# Substitutions in an antibody Fv against a DUF4274 protein

The target, a DUF4274 domain-containing protein from the Terrabacteria group: MVYNDLRSKLNEYNWDDGFEIPKQILAAPSCDLALALEIFYLSDGYAFLDDSTKTTDLKEWRKFITVLYDDILNNKFPKTSTAFEIPLSQVQKYKLQKKGISKIFLTDL

The starting antibody Fv: VH: QVQLVQSGAEVKKPGSSVKVSCKASGGTFSKYAINWVRQAPGQGLEWMGGIYVGYGEANYAQKFQGRVTITADKSTSTAYMELSSLRSEDTAVYYCARKVKVSSSDGRFTVVWGQGTTVTVSS VL: QSVLTQPPSASGTPGQRVTISCSGSSSIIGRGRINWYQQLPGTAPKLLIYDDNKRASGVPDRFSGSKSGTSASLAISGLQSEDEADYYCAASLIRRGARVFGGGIKLTVL

Here is the predicted structure of the unmutated complex.
């Protein structure tokens, strides 16, 4: 599946349908770091970085976001020429950096 | 075509419970997220909770936590919402709803609503 | 009280552009997906806008959505008499599978 097909799948994705389509996108060979980071932030990855424990979180969300976090951290996704602006304020980035969050989540591509 | 058909109107006494059904046809029910929204007479829309049918995982608005239970039965393609300890302010129309992709070529979504179930709570 | 705040009413004249607002915290507006619903009297709501700015199927392009910081907006251009309805903003919060509705706004077309 080529990159533009992945982009179309994401644009047509119904976030009310759970996480199966995002998992398919993330498993595709053409999924790059920019697309993985976009999916991470679209699925409320900032909440995962900002706090690590909430009893009201959906279990399936926590499973999904934890795997995606680990995969990004472990360089599963190739860096390409695709741009992505991290959707966080400078204050948010600074606070996360002080908490020890890897720059891979904080650096614009 | 996704369609949602709800159970009929209910008249209830304070302190009792009501269980509303929402039967789905069309699409793949096991992939549904079904949401429950109510509207009291002359009032706004209020989300009560929802269920991701494939995961069997329900979630609830804080206001209803402890009084509402949302479940689904894949074998009958039916979602249920049960509200307990009813009060007069629970008098409302209760809707189930699902965001679906229309089979047209534009790739866009809509929301399919059940017809609504009127629950009247009176002493 | 709703965590999404809408003014109780708005008005416009046919052919004009009207903007309907929705306010909330950055944790609701910024992290959530903003949806807009139209409700005609005695009917179920109709989705107009989903995921902040995407038009639902069958919705004309004179409806548009946007958000910034703690505010979201629905714009209706070329206002028509049939646009007289109640309008709700809503936020979808993926982490909890939650939704939050605004209190609604009555749009009158004069």
């Amino acid at each position: 599946m080529v990159y533009n097909d992945l982009r179309s799948k994401l644009n047509e994705y119904n976030w009310d349908d759970g996480f199966e389509i995002p998992k398919q996108i993330l498993a595709a060979p053409s999924c790059d770091l920019a697309l993985a980071l976009e999916i991470f932030y679209l699925s409320d990855g900032y909440a995962f970085l900002d706090d690590s424990t909430k009893t009201t979180d959906l279990k399936e969300w926590r499973k999904f976001i934890t795997v995606l976090y680990d995969d990004i951290l472990n360089n599963k996704f190739p860096k390409t020429s695709t741009a992505f602006e991290i959707p966080l304020s400078q204050v948010q980035k600074y606070k996360l950096q002080k908490k020890g969050i890897s720059k891979i989540f904080l650096t614009d591509l | 075509q996704v369609q949602l058909v709800q159970s009929g109107a209910e008249v209830k006494k304070p302190g009792s419970s009501v269980k509303v059904s929402c039967k789905a046809s069309g699409g793949t029910f096991s992939k549904y997220a079904i949401n429950w929204v109510r509207q009291a007479p002359g009032q706004g829309l209020e989300w009560m909770g929802g269920i991701y049918v494939g995961y069997g995982e329900a979630n609830y608005a804080q206001k209803f936590q402890g009084r509402v239970t949302i479940t689904a039965d894949k074998s009958t393609s039916t979602a249920y919402m049960e509200l307990s300890s009813l009060r007069s302010e629970d008098t409302a129309v209760y809707y189930c709803a699902r965001k679906v992709k229309v089979s047209s070529s534009d790739g866009r979504f809509t929301v399919v609503w059940g017809q609504g179930t009127t629950v009247t709570v009176s002493s | 009280q709703s965590v999404l705040t809408q003014p109780p009413s708005a008005s416009g004249t046919p052919g004009q552009r009207v903007t309907i607002s929705c306010s909330g915290s950055s944790s609701i507006i910024g992290r959530g997906r903003i949806n807009w619903y139209q409700q005609l009297p005695g009917t179920a709501p109709k989705l107009l806008i989903y995921d902040d700015n995407k038009r639902a199927s069958g919705v004309p392009d004179r409806f548009s959505g946007s958000k910034s910081g703690t505010s979201a907006s629905l714009a209706i251009s070329g206002l028509q008499s049939e646009d007289e309805a109640d309008y709700y903003c809503a936020a979808s919060l993926i982490r909890r599978g939650a939704r939050v509705f605004g209190g609604g706004i009555k749009l009158t077309v004069l």

Numbering is sequential along each chain. Antibody residues are marked heavy or light, and all others belong to the target. Every structure and every change in binding here is predicted, not measured.

The site is largely helical and rich in acidic side chains. Glu12 and Asp16 form salt bridges with heavy Lys101 and light Arg99, respectively, while Trp15, Phe19, Tyr46, Leu58 and Trp61 offer nonpolar surface. Each candidate is built from the best design so far, the incumbent, and compared with it.

## Candidate 1: light Arg31Ser and light Arg95Pro

Light Arg31, in CDR-L1, rests against Tyr46. Light Arg95, in CDR-L3, touches Asp44, Ala47 and Trp61, forms a salt bridge with Asp57 and shares a backbone hydrogen bond with Leu58. With serine and proline in their places, the candidate scores far below the starting design.

No reliable pose emerges. Proline restricts the backbone and lacks an amide hydrogen, so it may disturb the loop, but the serine could also contribute.

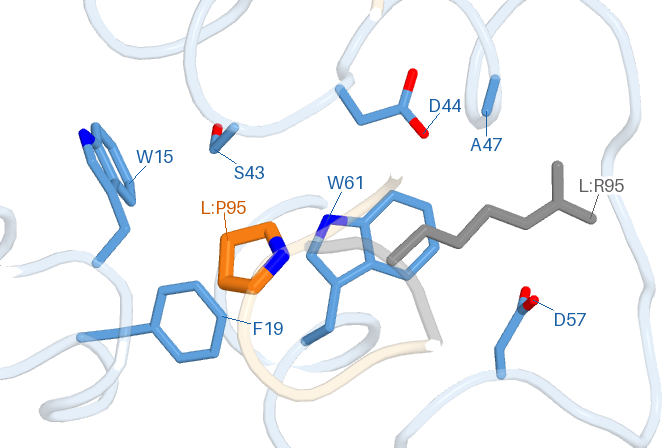
Light Arg95Pro is laid onto the earlier pose near Asp44, Asp57 and Trp61, with the old side chain gray, the new one orange and target residues blue. Throughout, dashed lines are the polar contacts of just the one model drawn; only those that persist from model to model count as bonds in the text.

## Candidate 2: heavy Lys99Tyr and light Arg95Trp

Aromatic rings replace heavy Lys99, which touches Asn14 from CDR-H3, and light Arg95, the partner of Asp57. The pair is predicted to diminish binding.

Heavy Tyr99 reaches Asn14 and Asp16. Light Trp95 keeps Asp44, Trp61 and the Leu58 bond but loses Ala47 and Asp57. New links from light Arg31 to Asp44 and light Ser92 to Asp16 apparently do not compensate, and either substitution could be at fault.

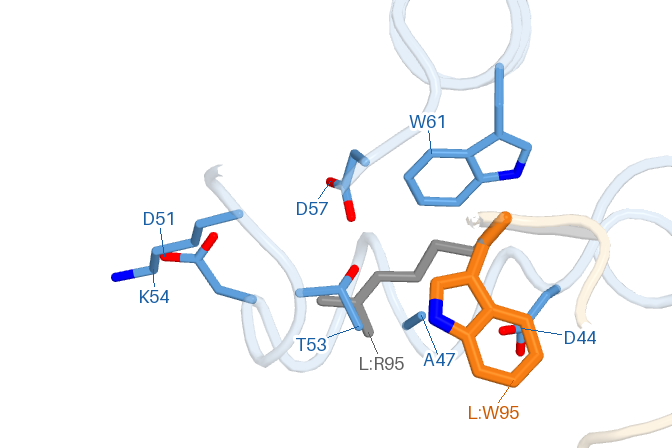
Light Arg95Trp is shown with Asp44, Ala47, Asp57 and Trp61.

## Candidate 3: heavy Tyr52Lys and light Ile94Pro

Heavy Tyr52, in CDR-H2, lies against Asp16 and Leu58, while light Ile94, in CDR-L3, meets Trp15 and Phe19. Changing them to lysine and proline puts the candidate far below the incumbent.

The complex is too uncertain for contacts to be read. Lost nonpolar packing at either position is a plausible cause.

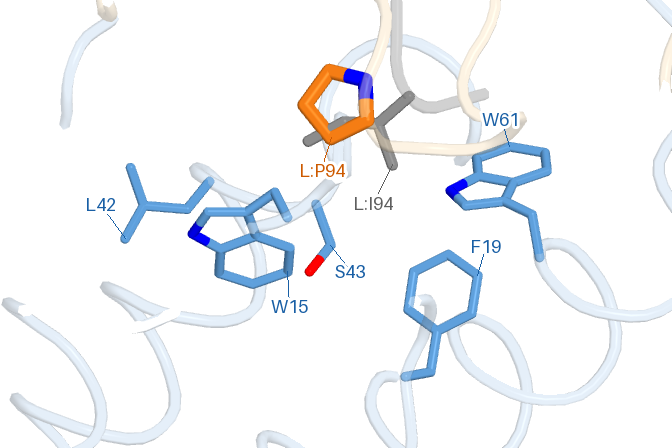
Light Ile94Pro is shown with Trp15, Phe19 and Trp61.

## Candidate 4: heavy Gly107Ser and light Ile94Met

Serine replaces heavy Gly107, a CDR-H3 residue with no lasting target contact, and methionine replaces light Ile94 beside Trp15 and Phe19. These substitutions are predicted to diminish binding sharply.

Again there is no trustworthy pose. Both replacements of light Ile94 accompany large losses, suggesting that its branched shape matters, although the heavy-chain loop might instead need glycine's flexibility.

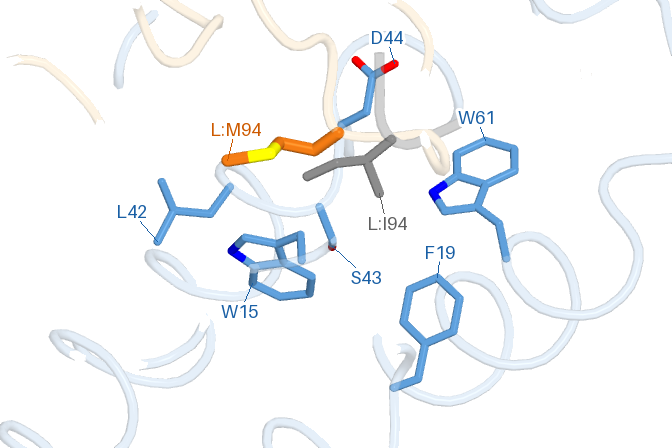
Light Ile94Met appears beside Trp15, Phe19 and Ser43.

## Candidate 5: light Arg95Tyr

Light Arg95 now changes alone, to tyrosine. The arginine pairs with Asp57 but also sits near the target's positively charged Lys54. The substitution is predicted to boost binding, and this candidate becomes the incumbent.

Light Tyr95 retains Asp44, Ala47, Trp61 and the Leu58 bond, adding contact with Thr53 and a backbone hydrogen bond to Asp44. The backbone of light Ile94 also bonds to Asp44, and light Arg31 gains a salt bridge with Asp50. Relief of charge repulsion and these added bonds probably outweigh the lost Asp57 pairing. Tryptophan also removes the charge, so tyrosine may fit better, though that comparison is clouded by heavy Lys99Tyr.

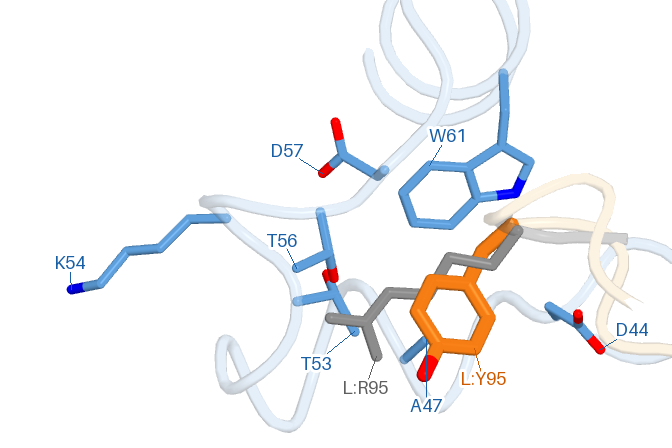
Light Arg95Tyr is shown among Asp44, Ala47, Thr53, Lys54, Asp57 and Trp61.

## Candidate 6: heavy Tyr32Trp and heavy Gly54Thr

Neither heavy Tyr32 in CDR-H1 nor heavy Gly54 in CDR-H2 touches the target consistently. With tryptophan and threonine there, the candidate scores above the incumbent, and both substitutions are carried forward.

Heavy Trp32 only grazes Asp17, and heavy Thr54 makes no stable contact. Elsewhere, heavy Tyr55 gains Glu20 and heavy Lys99 gains Asp16. The benefit may come from repositioned loops, but it cannot be assigned to either substitution.

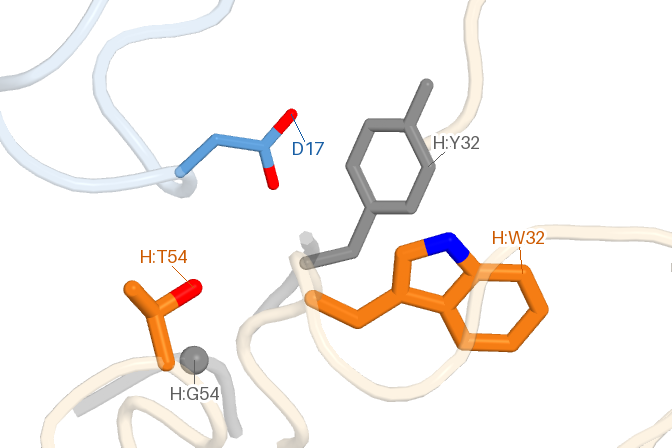
Heavy Tyr32Trp and heavy Gly54Thr are shown with Asp17.

## Candidate 7: heavy Arg98Asn and heavy Lys99Tyr

In the incumbent's CDR-H3, heavy Arg98 forms a salt bridge with Asp17. Heavy Lys99 touches Asn14 and Asp16, with a backbone hydrogen bond to the former. Exchanging them for asparagine and tyrosine is predicted to diminish binding greatly.

Heavy Asn98 loses hold of the target, while heavy Tyr99 keeps the packing without the hydrogen bond. Heavy Tyr52 also loses Asp17, heavy Tyr55 loses Glu20 and light Arg33 loses Trp15. Removing two positive charges beside an acidic stretch is a likely cause.

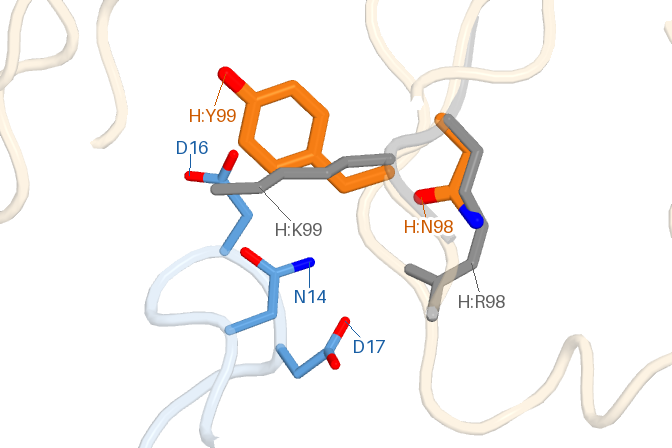
Heavy Arg98Asn and heavy Lys99Tyr appear with Asn14, Asp16 and Asp17.

## Candidate 8: light Arg31Tyr and light Tyr95Pro

Light Arg31 engages Tyr46 and Asp50, and light Tyr95 combines packing with backbone bonds to Asp44 and Leu58. The candidate carrying tyrosine and proline, respectively, scores below the incumbent.

Light Tyr31 merely brushes Asp44. Light Pro95 still touches Asp44 and Trp61 but makes neither backbone bond, and light Ile94 no longer rests against Asp44. The missing bonds probably matter, though proline is not tested alone.

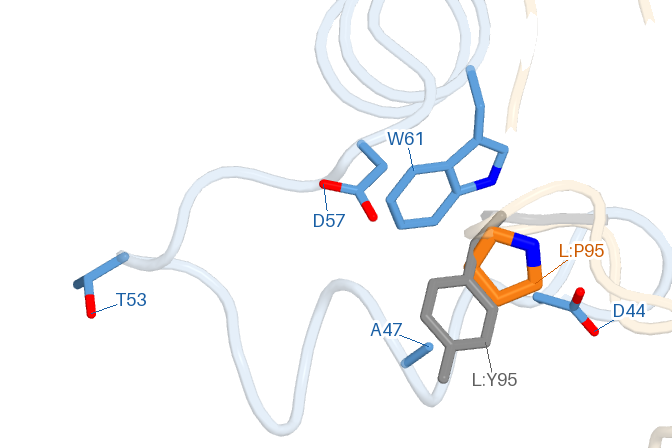
Light Tyr95Pro is shown with Asp44, Ala47, Thr53 and Trp61.

## Candidate 9: light Arg31Phe

The only substitution puts phenylalanine in place of light Arg31, which lies against Tyr46 and pairs with Asp50. Predicted binding is essentially unchanged, so the incumbent stays.

Light Phe31 contacts Tyr46 and Ala47, while heavy Lys99 loses Asp16. Added nonpolar packing seems to offset the lost salt bridge.

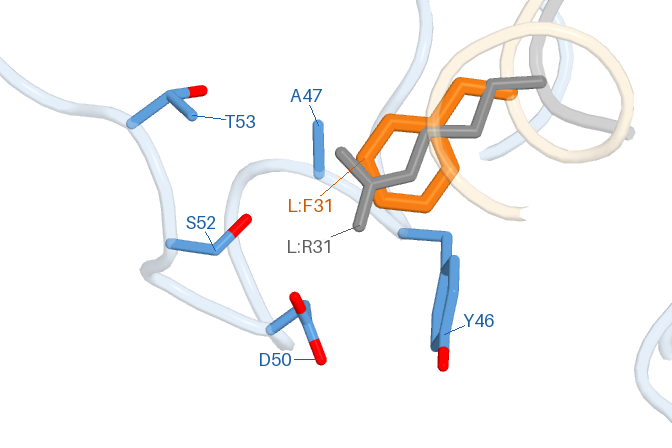
Light Arg31Phe appears beside Tyr46, Ala47 and Asp50.

## Candidate 10: heavy Lys101Arg and light Arg31Phe

The same phenylalanine substitution is joined by arginine in place of heavy Lys101, the CDR-H3 salt-bridge partner of Glu12. This candidate scores about level with the incumbent and is not kept.

Heavy Arg101 touches Glu12 without a salt bridge, and light Phe31 meets Tyr46, Ala47 and Asp50. A nearby positive charge may be enough for Glu12.

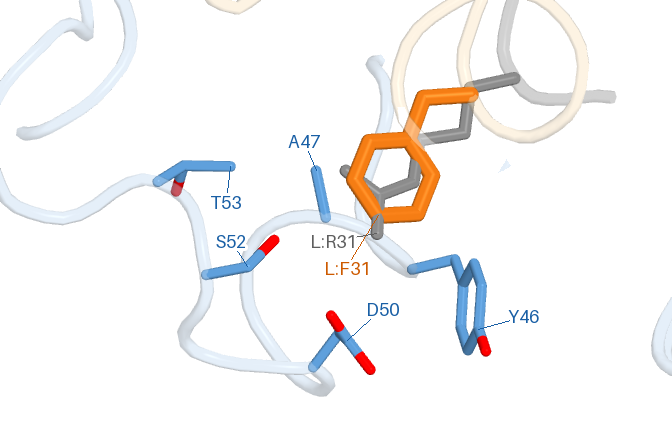
Light Arg31Phe is shown with Tyr46, Ala47, Asp50 and Ser52.

## Candidate 11: heavy Ala33Gly and heavy Ser103Glu

Heavy Ala33, which touches Asp16 from CDR-H1, becomes glycine. Heavy Ser103, in CDR-H3 and without a regular target contact, becomes glutamate. Together they are predicted to boost binding, giving a new incumbent.

Heavy Gly33 forms a backbone hydrogen bond to Asp17, heavy Glu103 finds no steady partner, and heavy Lys99 loses Asp16. Removing the methyl group may let the backbone approach the target, although an indirect effect of the glutamate remains possible.

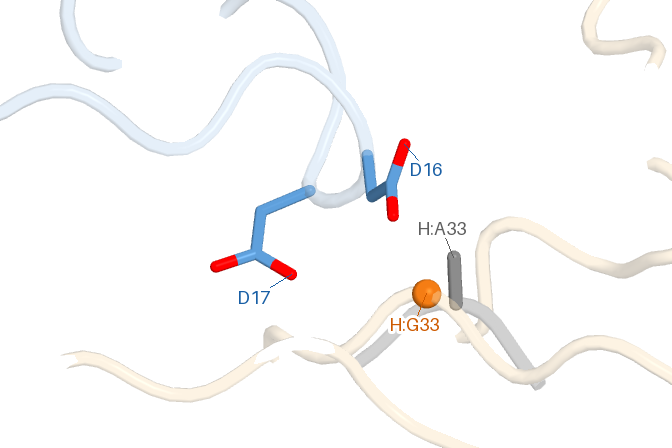
Heavy Ala33Gly is shown with Asp16 and Asp17.

## Candidate 12: heavy Lys101Tyr and light Arg31Phe

Tyrosine replaces heavy Lys101 at Glu12. Phenylalanine replaces light Arg31, which now hydrogen-bonds to Ser52 as well as engaging Tyr46 and Asp50. The result scores far below the incumbent.

No dependable pose is found. Since light Arg31Phe is neutral in the previous incumbent, suspicion falls on heavy Tyr101, which, unlike arginine, removes the positive charge facing Glu12.

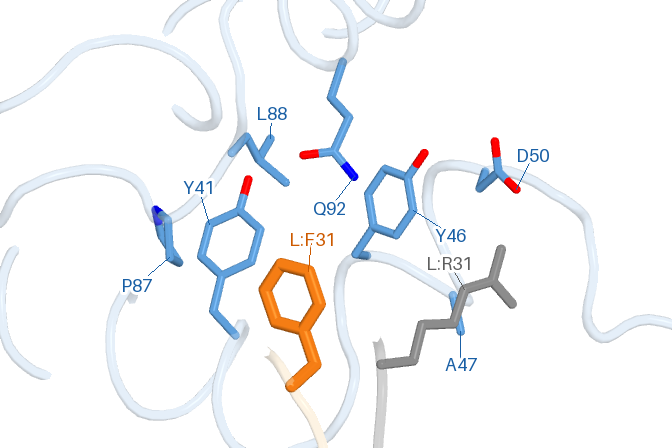
Light Arg31Phe appears with Tyr41, Tyr46, Ala47 and Asp50.

## Candidate 13: heavy Gly56Asp and light Arg31Phe

Heavy Gly56, in CDR-H2, has no persistent target contact and becomes aspartate, while light Arg31 again becomes phenylalanine. Predicted binding holds about steady, and the incumbent remains.

Heavy Asp56 gains no stable partner, and light Phe31 keeps only Tyr46. Both positions appear to tolerate these changes, which strengthens the case against heavy Tyr101.

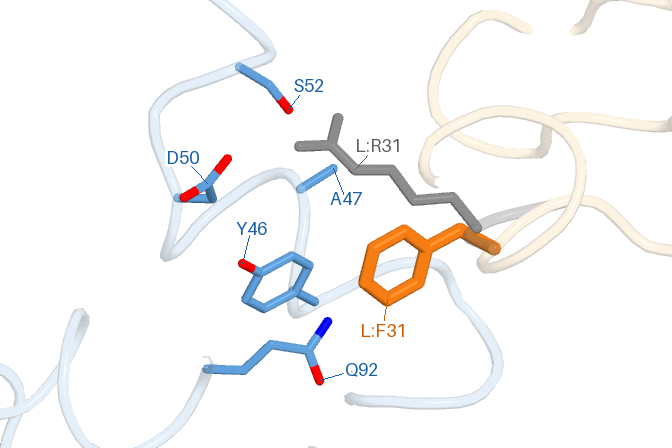
Light Arg31Phe is shown near Tyr46, Asp50 and Ser52.

## Candidate 14: heavy Tyr52His and light Arg99Leu

Heavy Tyr52 now spans Asp16, Asp17, Gly18 and Leu58, and light Arg99 pairs with Asp16 from CDR-L3. Histidine and leucine in their places are predicted to diminish binding by a wide margin.

Heavy His52 makes only a hydrogen bond to the Asp16 backbone, and light Leu99 has no lasting contact. Heavy Asn59 gains a bond to the Thr56 backbone, but heavy Tyr55 loses its packing against Glu20. Lost aromatic coverage and the lost salt bridge could both contribute.

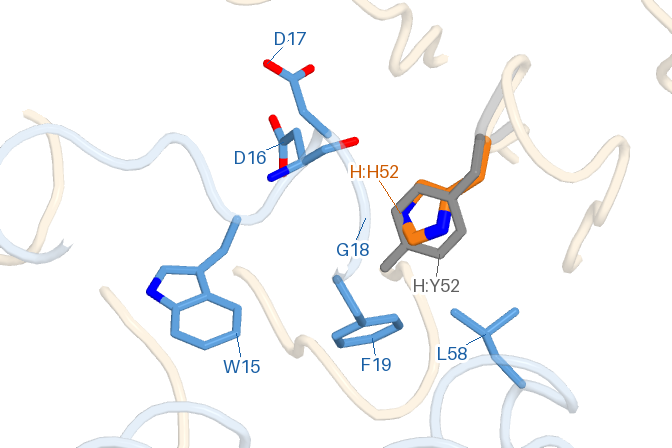
Heavy Tyr52His is shown with Asp16, Asp17, Gly18 and Leu58.

## The resulting design

Candidate 11 is the best overall and scores far above the start. It carries light Arg95Tyr together with heavy Tyr32Trp, heavy Ala33Gly, heavy Gly54Thr and heavy Ser103Glu.

Its sequence: VH: QVQLVQSGAEVKKPGSSVKVSCKASGGTFSKWGINWVRQAPGQGLEWMGGIYVTYGEANYAQKFQGRVTITADKSTSTAYMELSSLRSEDTAVYYCARKVKVESSDGRFTVVWGQGTTVTVSS VL: QSVLTQPPSASGTPGQRVTISCSGSSSIIGRGRINWYQQLPGTAPKLLIYDDNKRASGVPDRFSGSKSGTSASLAISGLQSEDEADYYCAASLIYRGARVFGGGIKLTVL

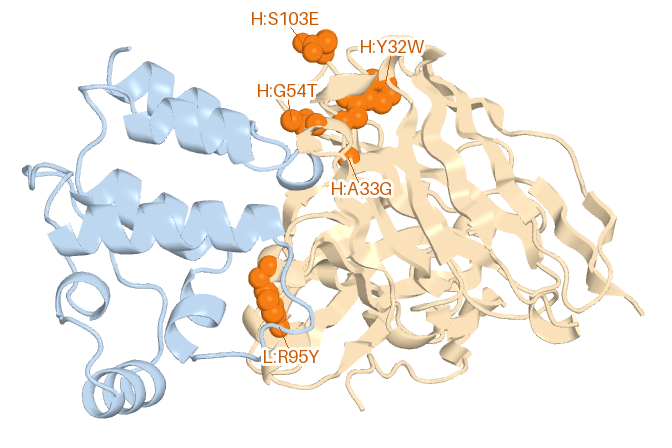
The whole final complex shows the target in pale blue and the binder in pale orange, with side chains that differ from the start as orange spheres.

## What this target wants from a binder

The predictions favor positive side chains facing the acidic stretch: lysine or arginine at heavy 101 for Glu12, light Arg99 for Asp16 and heavy Arg98 for Asp17. At light 95, near the target's Lys54, they prefer neutral tyrosine, the only gain traced to a single substitution. Light 31 accepts arginine or phenylalanine against Tyr46.

Favored packing comes from light Ile94 on Trp15 and Phe19, heavy Tyr52 on Asp16 and Leu58, and heavy Tyr55 around Phe19. Backbone hydrogen bonds complete the modelled interface, including those from light 94 and 95 and from the small heavy Gly33.

The predictions argue against proline at light 94 or 95, against replacing light Ile94 or heavy Tyr52, and against stripping positive charge from around Glu12, Asp16 and Asp17. These cautions rest on paired substitutions, so the share owed to each residue remains an inference.